Scientist: The target is a type II toxin-antitoxin system death-on-curing family toxin: MPDSSPDEPRWLSRTIVDAIHDDQINSHGGLPGINNDGLIESALARPRNRWAYGGPETDLATLAAAYGFGIAKNHGYRDANKRTAFMSMYVFLGLNGRRIVAEQKEVVSLMEDIAADRCAEEELASWLRSHTEPR

The starting minibinder is: QIREELTPEDRRAIEEGLRRFRESFKALMEGSRDDLSDEEPEEDLEAAEEIVRELLEAAYLQRMVLKV

A model of the two together, with the target as the first chain:
């Protein structure tokens, strides 16, 4: 296969995600640290796997939802998993030219619904498609 | 209420948040990943900082989701 992949997204490094988490703890308190390193690695592998195997309809919203759902649901950090998940989606989309636009209370409800199994990963992707704009 | 401009106090808080984000990233890089970084981590930091600035600015203008 040619090594030129059309439109491969810029991925979040583990270091960026850990820095996001560390900043949330340092700024607002909470229990620092990692609950399970493998669960963080699994969450970060999720969007790359979607891109590799998802076919031509895989879009940035699908990949961002994989980050957000995986980080929020896997609980790899001791605290701040929902905040880290949202900020990771925000940064991933921003690296790739999109910006999330939504009211604060709507995002809080969204993240709570994910954690409570009221929002599936595909529903999160649909929400992102309707709440992003070009950056 | 939505503000059109950031106050000096808002700007200072945003810059302090960005400084903490940058320090966290650099500390993590110096730990065990500094020698493993390829050409992507430093460019990713600069881009990520700009995006985080946008998020913080929106939060201080009461348009975004960031909660304390």
């Amino acid at each position: 296969m040619p090594d030129s992949s059309p439109d491969e997204p810029r991925w979040l490094s583990r270091t960026i995600v850990d820095a996001i988490h560390d900043d949330q703890i340092n700024s607002h308190g909470g229990l620092p640290g990692i609950n399970n390193d493998g669960l963080i690695e699994s969450a970060l592998a999720r969007p790359r796997n979607r891109w590799a195997y998802g076919g031509p309809e895989t879009d940035l919203a699908t990949l961002a939802a994989a980050y957000g759902f995986g980080i929020a649901k896997n609980h790899g950090y001791r605290d701040a998993n929902k905040r880290t998940a949202f900020m990771s989606m925000y940064v991933f989309l921003g690296l790739n030219g999109r910006r999330i636009v939504a009211e604060q209370k709507e995002v809080v409800s969204l993240m709570e619904d994910i954690a409570a199994d009221r929002c599936a990963e595909e529903e999160l992707a649909s929400w992102l498609r309707s709440h992003t704009e070009p950056r | 209420q939505i503000r059109e401009e950031l106050t000096p106090e808002d700007r200072r808080a945003i810059e302090e948040g960005l400084r903490r984000f940058r320090e966290s990233f650099k500390a993590l890089m110096e730990g065990s990943r500094d020698d493993l970084s390829d050409e992507e981590p430093e460019e990713d930091l600069e881009a990520a900082e700009e995006i985080v600035r946008e998020l913080l600015e929106a939060a201080y203008l009461q348009r975004m989701v960031l909660k304390v």

Colleague: The structures and binding effects described here may be plausible, but all are computed rather than measured.

Scientist: What does p.Asp44Tyr + p.Ala48Trp do in the binder's second helix?

Colleague: It is inferior to the start by the score. Asp44 originally forms a salt bridge with target Arg10, while Ala48 grazes target Ile16, Val91 and Leu95. The variant cannot be placed reliably, so lost charge pairing and crowding are only possible explanations.

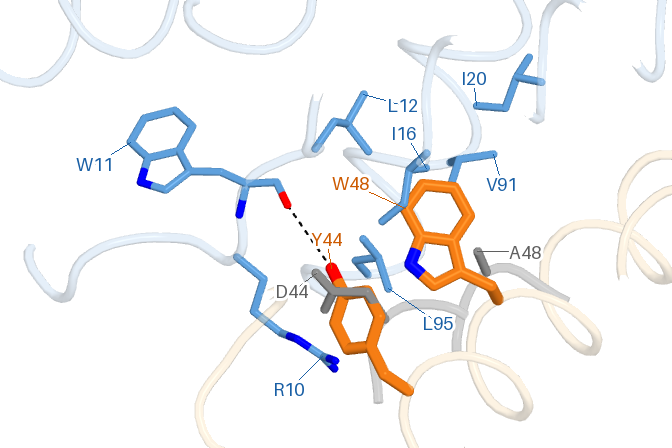
The p.Asp44Tyr + p.Ala48Trp sites near target Arg10, Ile16, Val91 and Leu95, with old side chains gray, new ones orange and target residues blue. In every panel, a dashed line is a polar contact in that particular model; a bond that most other predictions lack is treated as absent in the text.

Scientist: And p.Phe25Ala, in the first helix?

Colleague: The score is essentially unchanged, so Phe25 stays. Its ring lies against target Thr15, Ile16 and Ala19, whereas alanine only brushes Thr15 and Ala19. New contacts elsewhere, including a hydrogen bond from binder Glu40 to target Ser13, may compensate.

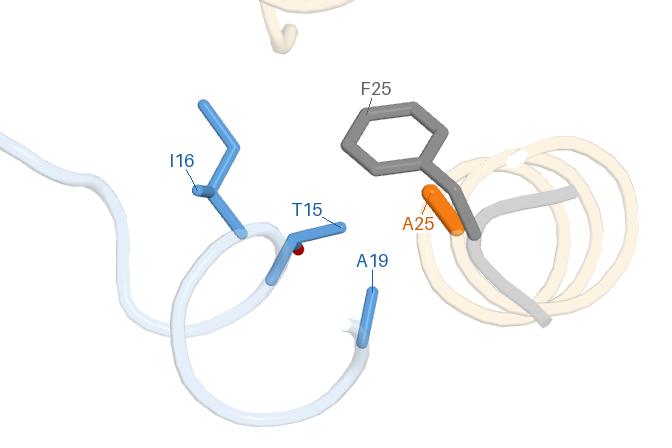
The p.Phe25Ala site with target Thr15, Ile16 and Ala19.

Scientist: What about p.Ala48Gly?

Colleague: By the score, it is far inferior. Alanine's contacts with target Ile16, Val91 and Leu95 are light, yet the glycine variant has no dependable binding geometry. Glycine may destabilize the helix as well as remove a methyl group from this nonpolar patch.

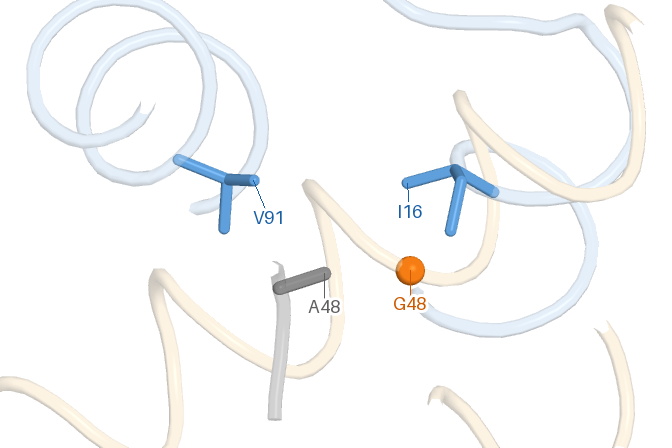
The p.Ala48Gly variant laid onto the earlier design's pose, beside target Ile16 and Val91.

Scientist: How does p.Glu50Tyr fare?

Colleague: It is markedly inferior by the score. Glu50, in the second helix, only skims target Arg135, and with tyrosine the binder's placement becomes uncertain. Negative charge may help here, but so faint a contact hardly explains the drop.

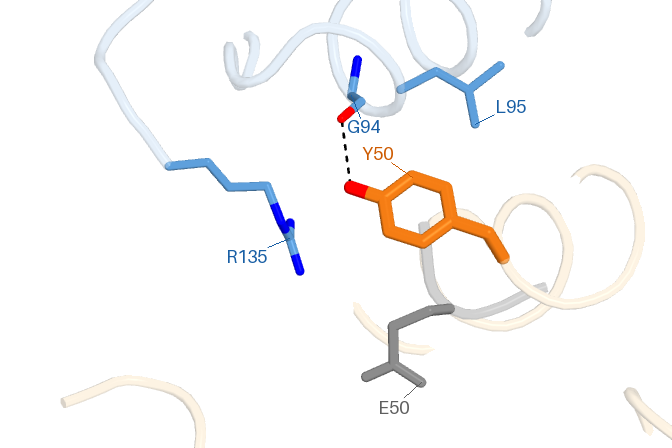
The p.Glu50Tyr site with target Gly94, Leu95 and Arg135.

Scientist: What comes of p.Glu43Arg + p.Val65Pro?

Colleague: This variant is far superior by the score and becomes the working design. In the binder's tail, Val65 meets only target Gln104; proline also reaches Val107 and Val108. The backbone of binder Leu66 gains a hydrogen bond to target His28, and binder Val52 settles against target Met87. Arg43 brings a like charge near target Arg10, which Glu43 scarcely contacted. Proline's rigid, nonpolar ring therefore seems the likelier help, though neither mutation appears alone.

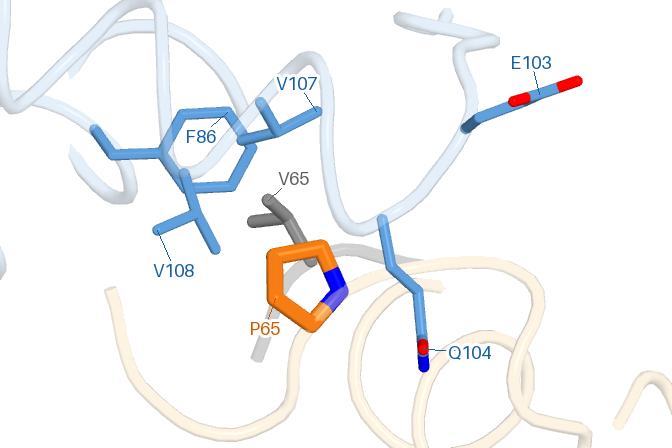
The p.Val65Pro site with target Gln104, Val107 and Val108.

Scientist: And p.Asp44Glu + p.Gln62Gly?

Colleague: Superior by the score, so both carry forward. Binder position 44 trades its salt bridge with target Arg10 for hydrogen bonds to Ser13, including its backbone, and packing against Ile16, plausibly through glutamate's longer reach. Loop position 62 keeps its backbone hydrogen bond to target Gln104, which needs no side chain. The two contributions cannot be separated.

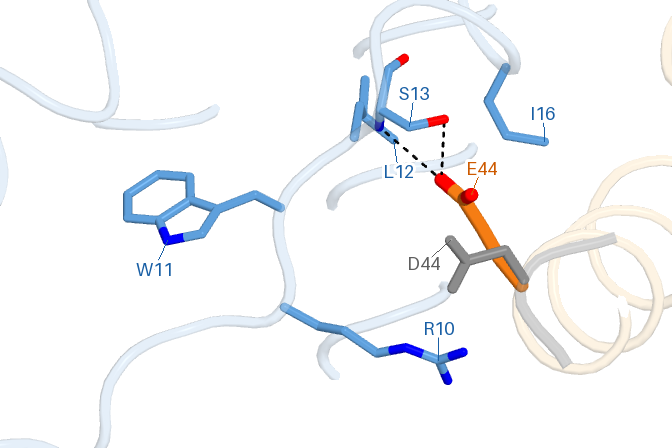
The p.Asp44Glu site with target Arg10, Ser13 and Ile16.

Scientist: What happens with p.Leu55Tyr?

Colleague: It scores about level, and leucine stays. From the second helix, Leu55 rests on target Met87 and Tyr90. The larger tyrosine adds target Phe86, but binder Val52 loses target Met87 and binder Met64 loses target Tyr90, perhaps cancelling the gain.

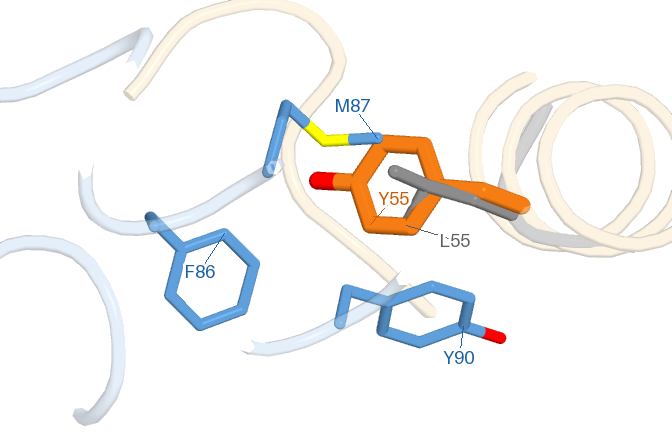
The p.Leu55Tyr site with target Phe86, Met87 and Tyr90.

Scientist: And p.Glu50Asp?

Colleague: The score hardly moves, so Glu50 remains. Both acids make only glancing contact with target Arg135. Alongside the tyrosine result, this suggests that a shorter side chain is tolerated when the charge is preserved.

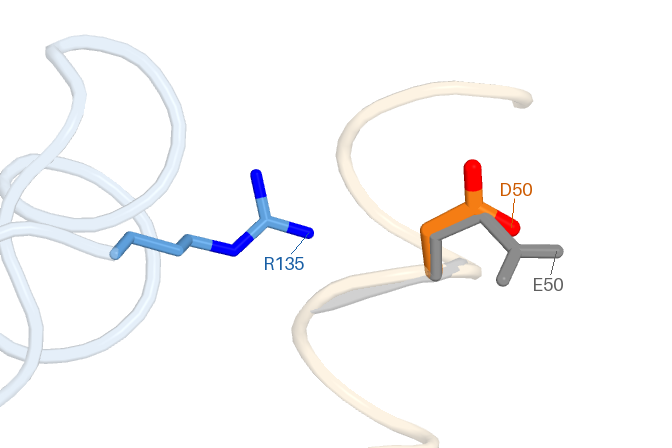
The p.Glu50Asp site with target Arg135.

Scientist: How about p.Met64His + p.Lys67Asn in the tail?

Colleague: That pair is inferior by the score. Met64 lies against target Phe86 and Tyr90, while the more polar histidine meets Val101 instead. Lys67 contacts target His28 and Arg83; asparagine keeps only His28, adding a hydrogen bond. The tail's backbone bonds to target Gln104 and His28 also disappear, suggesting that it sits less well overall.

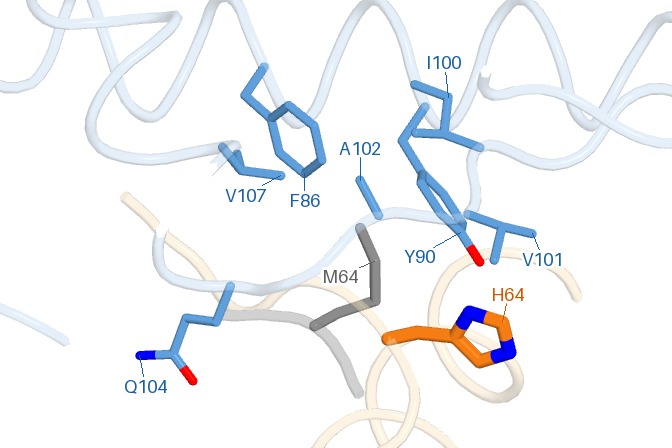
The p.Met64His site with target Phe86, Tyr90 and Val101.

Scientist: What does p.Phe21Val + p.Pro65Tyr give?

Colleague: A far inferior design by the score. Binder Phe21 covers the nonpolar Ala19 and Ile20 of the target, whereas the smaller valine meets Asp23. Tyr65 retains target Gln104 but loses proline's contact with Val107, and the same two backbone bonds vanish. Lost hydrophobic packing at either site could be responsible.

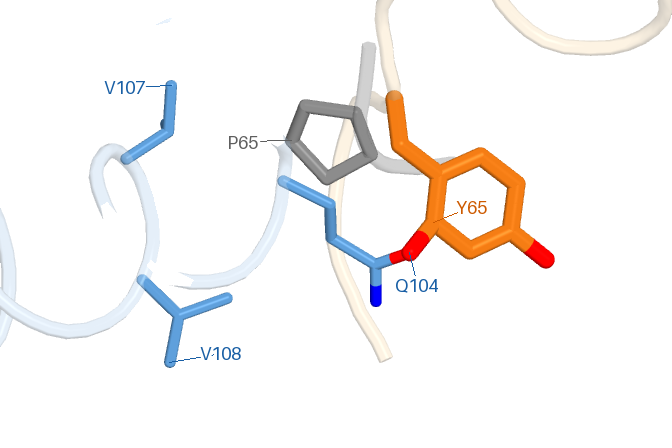
The p.Pro65Tyr site with target Gln104, Val107 and Val108.

Scientist: And p.Pro41Leu?

Colleague: It is superior by the score and joins the working design. Pro41, early in the second helix, has no consistent target contact, and leucine just brushes target Ser13 and Thr15. In the preceding binder loop, however, Ser32 gains a hydrogen bond to target Thr15, and Asp34 meets target Ser13 and Arg14. The benefit may be indirect, with proline's removal letting that loop settle.

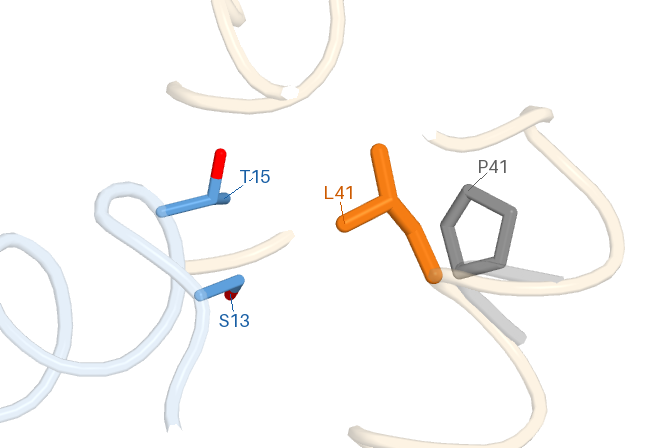
The p.Pro41Leu site with target Ser13 and Thr15.

Scientist: Where does p.Phe25Met + p.Ala47Lys land?

Colleague: The score marks it as inferior. Methionine keeps target Ala19 but loses the ring's contacts with Thr15 and Ile16. Ala47 lightly touches target Arg10 and Leu95, while lysine presses a positive charge against Arg10. Since alanine is tolerated at binder position 25 in the starting design, repulsion is a reasonable, though unproven, suspect.

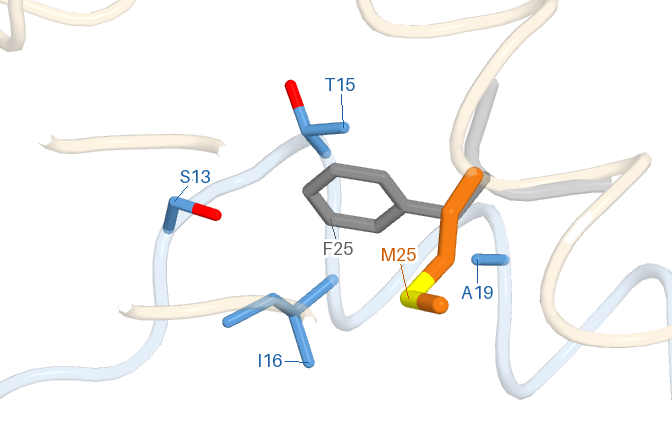
The p.Phe25Met site with target Thr15, Ile16 and Ala19.

Scientist: What about p.Ile51Arg + p.Glu54Met?

Colleague: It is inferior by a wide margin on the score. Binder Ile51 nestles among target Tyr90, Val91, Gly94, Leu95 and Arg135. Arginine keeps only the Val91 and Gly94 packing and puts a like charge near Arg135, just as Met54 removes the salt bridge to that residue. Together they probably spoil both nonpolar fit and charge balance.

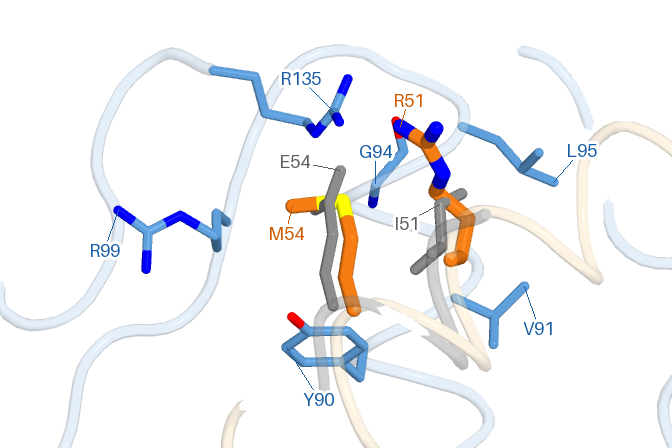
The p.Ile51Arg + p.Glu54Met sites with target Tyr90, Val91, Gly94, Leu95 and Arg135.

Scientist: And p.Arg20Ser + p.Leu55Tyr?

Colleague: Roughly a tie by the score, and neither is kept. In the first helix, Arg20's hydrogen bond to target Ser27 gives way to faint contacts with Asp23 and Asn26. Tyr55 covers target Phe86, Met87 and Tyr90, as leucine now does, and contacts from binder Val52 and Met64 are again lost.

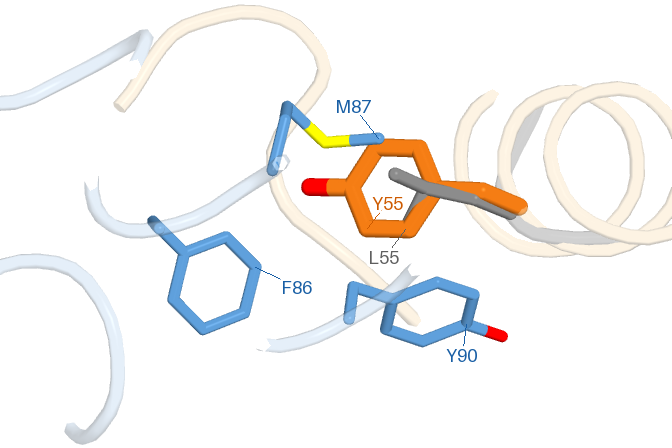
The p.Leu55Tyr site beside target Phe86, Met87 and Tyr90.

Scientist: How does p.Asp38Glu + p.Leu55His compare?

Colleague: It is comparable by the score, so the working design stands. Neither acid at binder position 38 steadily engages the target. His55 loses target Phe86 but holds Met87 and Tyr90, which may be enough.

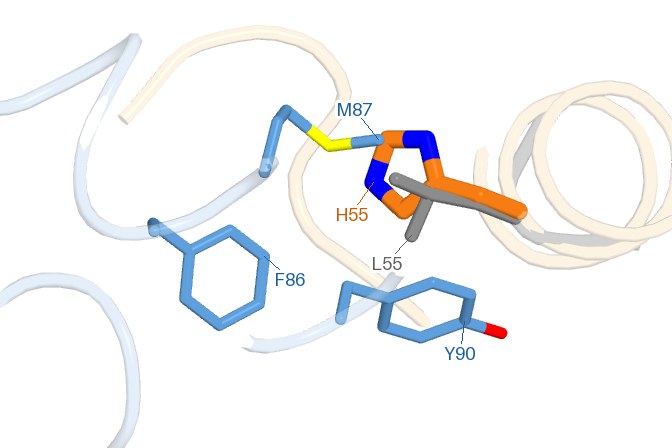
The p.Leu55His site with target Phe86, Met87 and Tyr90.

Scientist: What follows from p.Arg20Glu + p.Val52Thr?

Colleague: Little change in the score, and neither carries forward. Binder position 20 swaps its hydrogen bond to target Ser27 for a like charge near Asp23. Val52 rests on target Met87, while the more polar threonine merely grazes Met87 and Val91. A new salt bridge from binder Glu54 to target Arg99 may offset these costs.

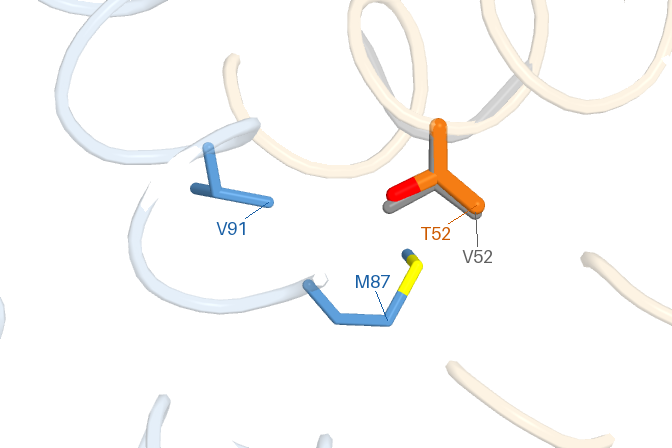
The p.Val52Thr site with target Met87 and Val91.

Scientist: And p.Ala47Trp + p.Leu55Thr?

Colleague: By the score, this one is inferior. Trp47 leans on target Arg10, which alanine hardly reaches, and the shorter Thr55 loses target Phe86. Binder Gly62 also loses its backbone bond to target Gln104. His55 gives up Phe86 without penalty, so that loss alone seems insufficient; bulk at 47 or threonine's weaker helix preference may matter.

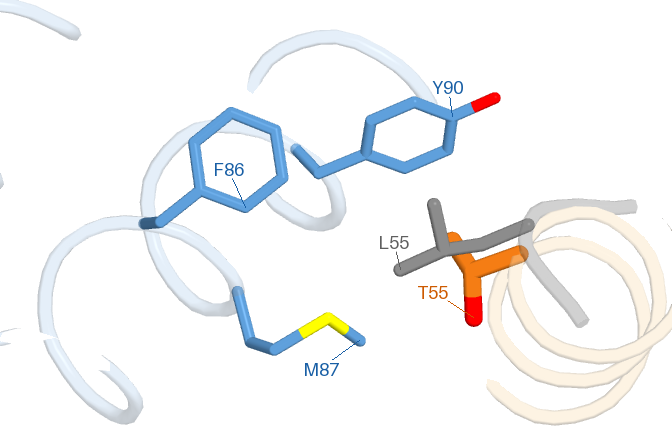
The p.Leu55Thr site with target Phe86, Met87 and Tyr90.

Scientist: What does p.Lys67Glu do?

Colleague: It is on a par by the score, so lysine stays. Both side chains lie against target His28 and Arg83, and glutamate adds a salt bridge to Arg83. That brings no clear gain in predicted binding, perhaps because pairing the charges costs them favorable contact with water.

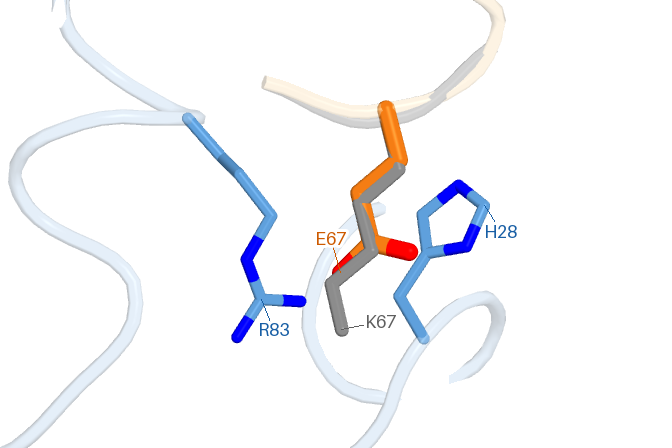
The p.Lys67Glu site with target His28 and Arg83.

Scientist: Which design is best overall?

Colleague: The one carrying p.Pro41Leu + p.Glu43Arg + p.Asp44Glu + p.Gln62Gly + p.Val65Pro. It is far superior to the start by the score, with a confidently predicted interface. Its sequence is: QIREELTPEDRRAIEEGLRRFRESFKALMEGSRDDLSDEELERELEAAEEIVRELLEAAYLGRMPLKV

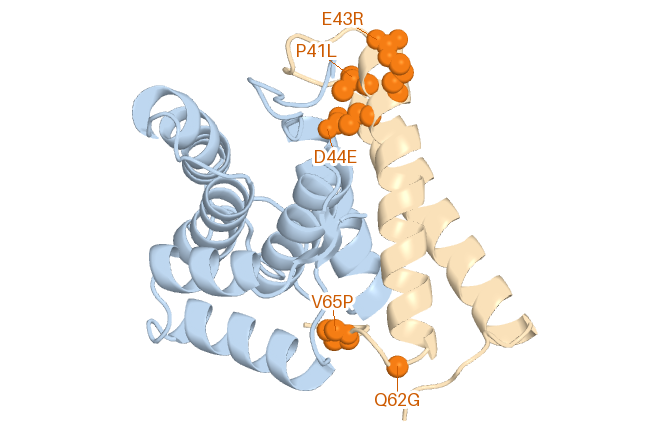
The whole final complex, with the target pale blue, the binder pale orange and side chains that differ from the start as orange spheres.

Scientist: So what does this target want from a binder?

Colleague: The predictions favor nonpolar packing from two helices and a tail, edged with hydrogen bonds. In the binder's helices, that means aromatic Phe21 over target Ala19 and Ile20, small Ala48 against target Ile16, and hydrophobic Ile51 among target Tyr90, Val91 and Leu95. Glutamates at binder positions 44 and 54 engage target Ser13 and Arg135, respectively, and leucine is preferred to proline at 41.

In the tail, they favor Met64 on target Phe86 and Tyr90, Pro65 on target Val107 and Val108, and backbone hydrogen bonds to target Gln104 and His28. Many of these preferences rest on paired mutations, so individual credit is uncertain. Binder positions 20, 25, 52, 55 and 67 allow some variation.

The predictions argue against glycine at binder position 48 and tyrosine at 50, where either acid serves. More tentatively, they discourage bulky rings at 44, 47 or 48, positive charge at 47 or 51, and changes that pull the tail off its nonpolar patch.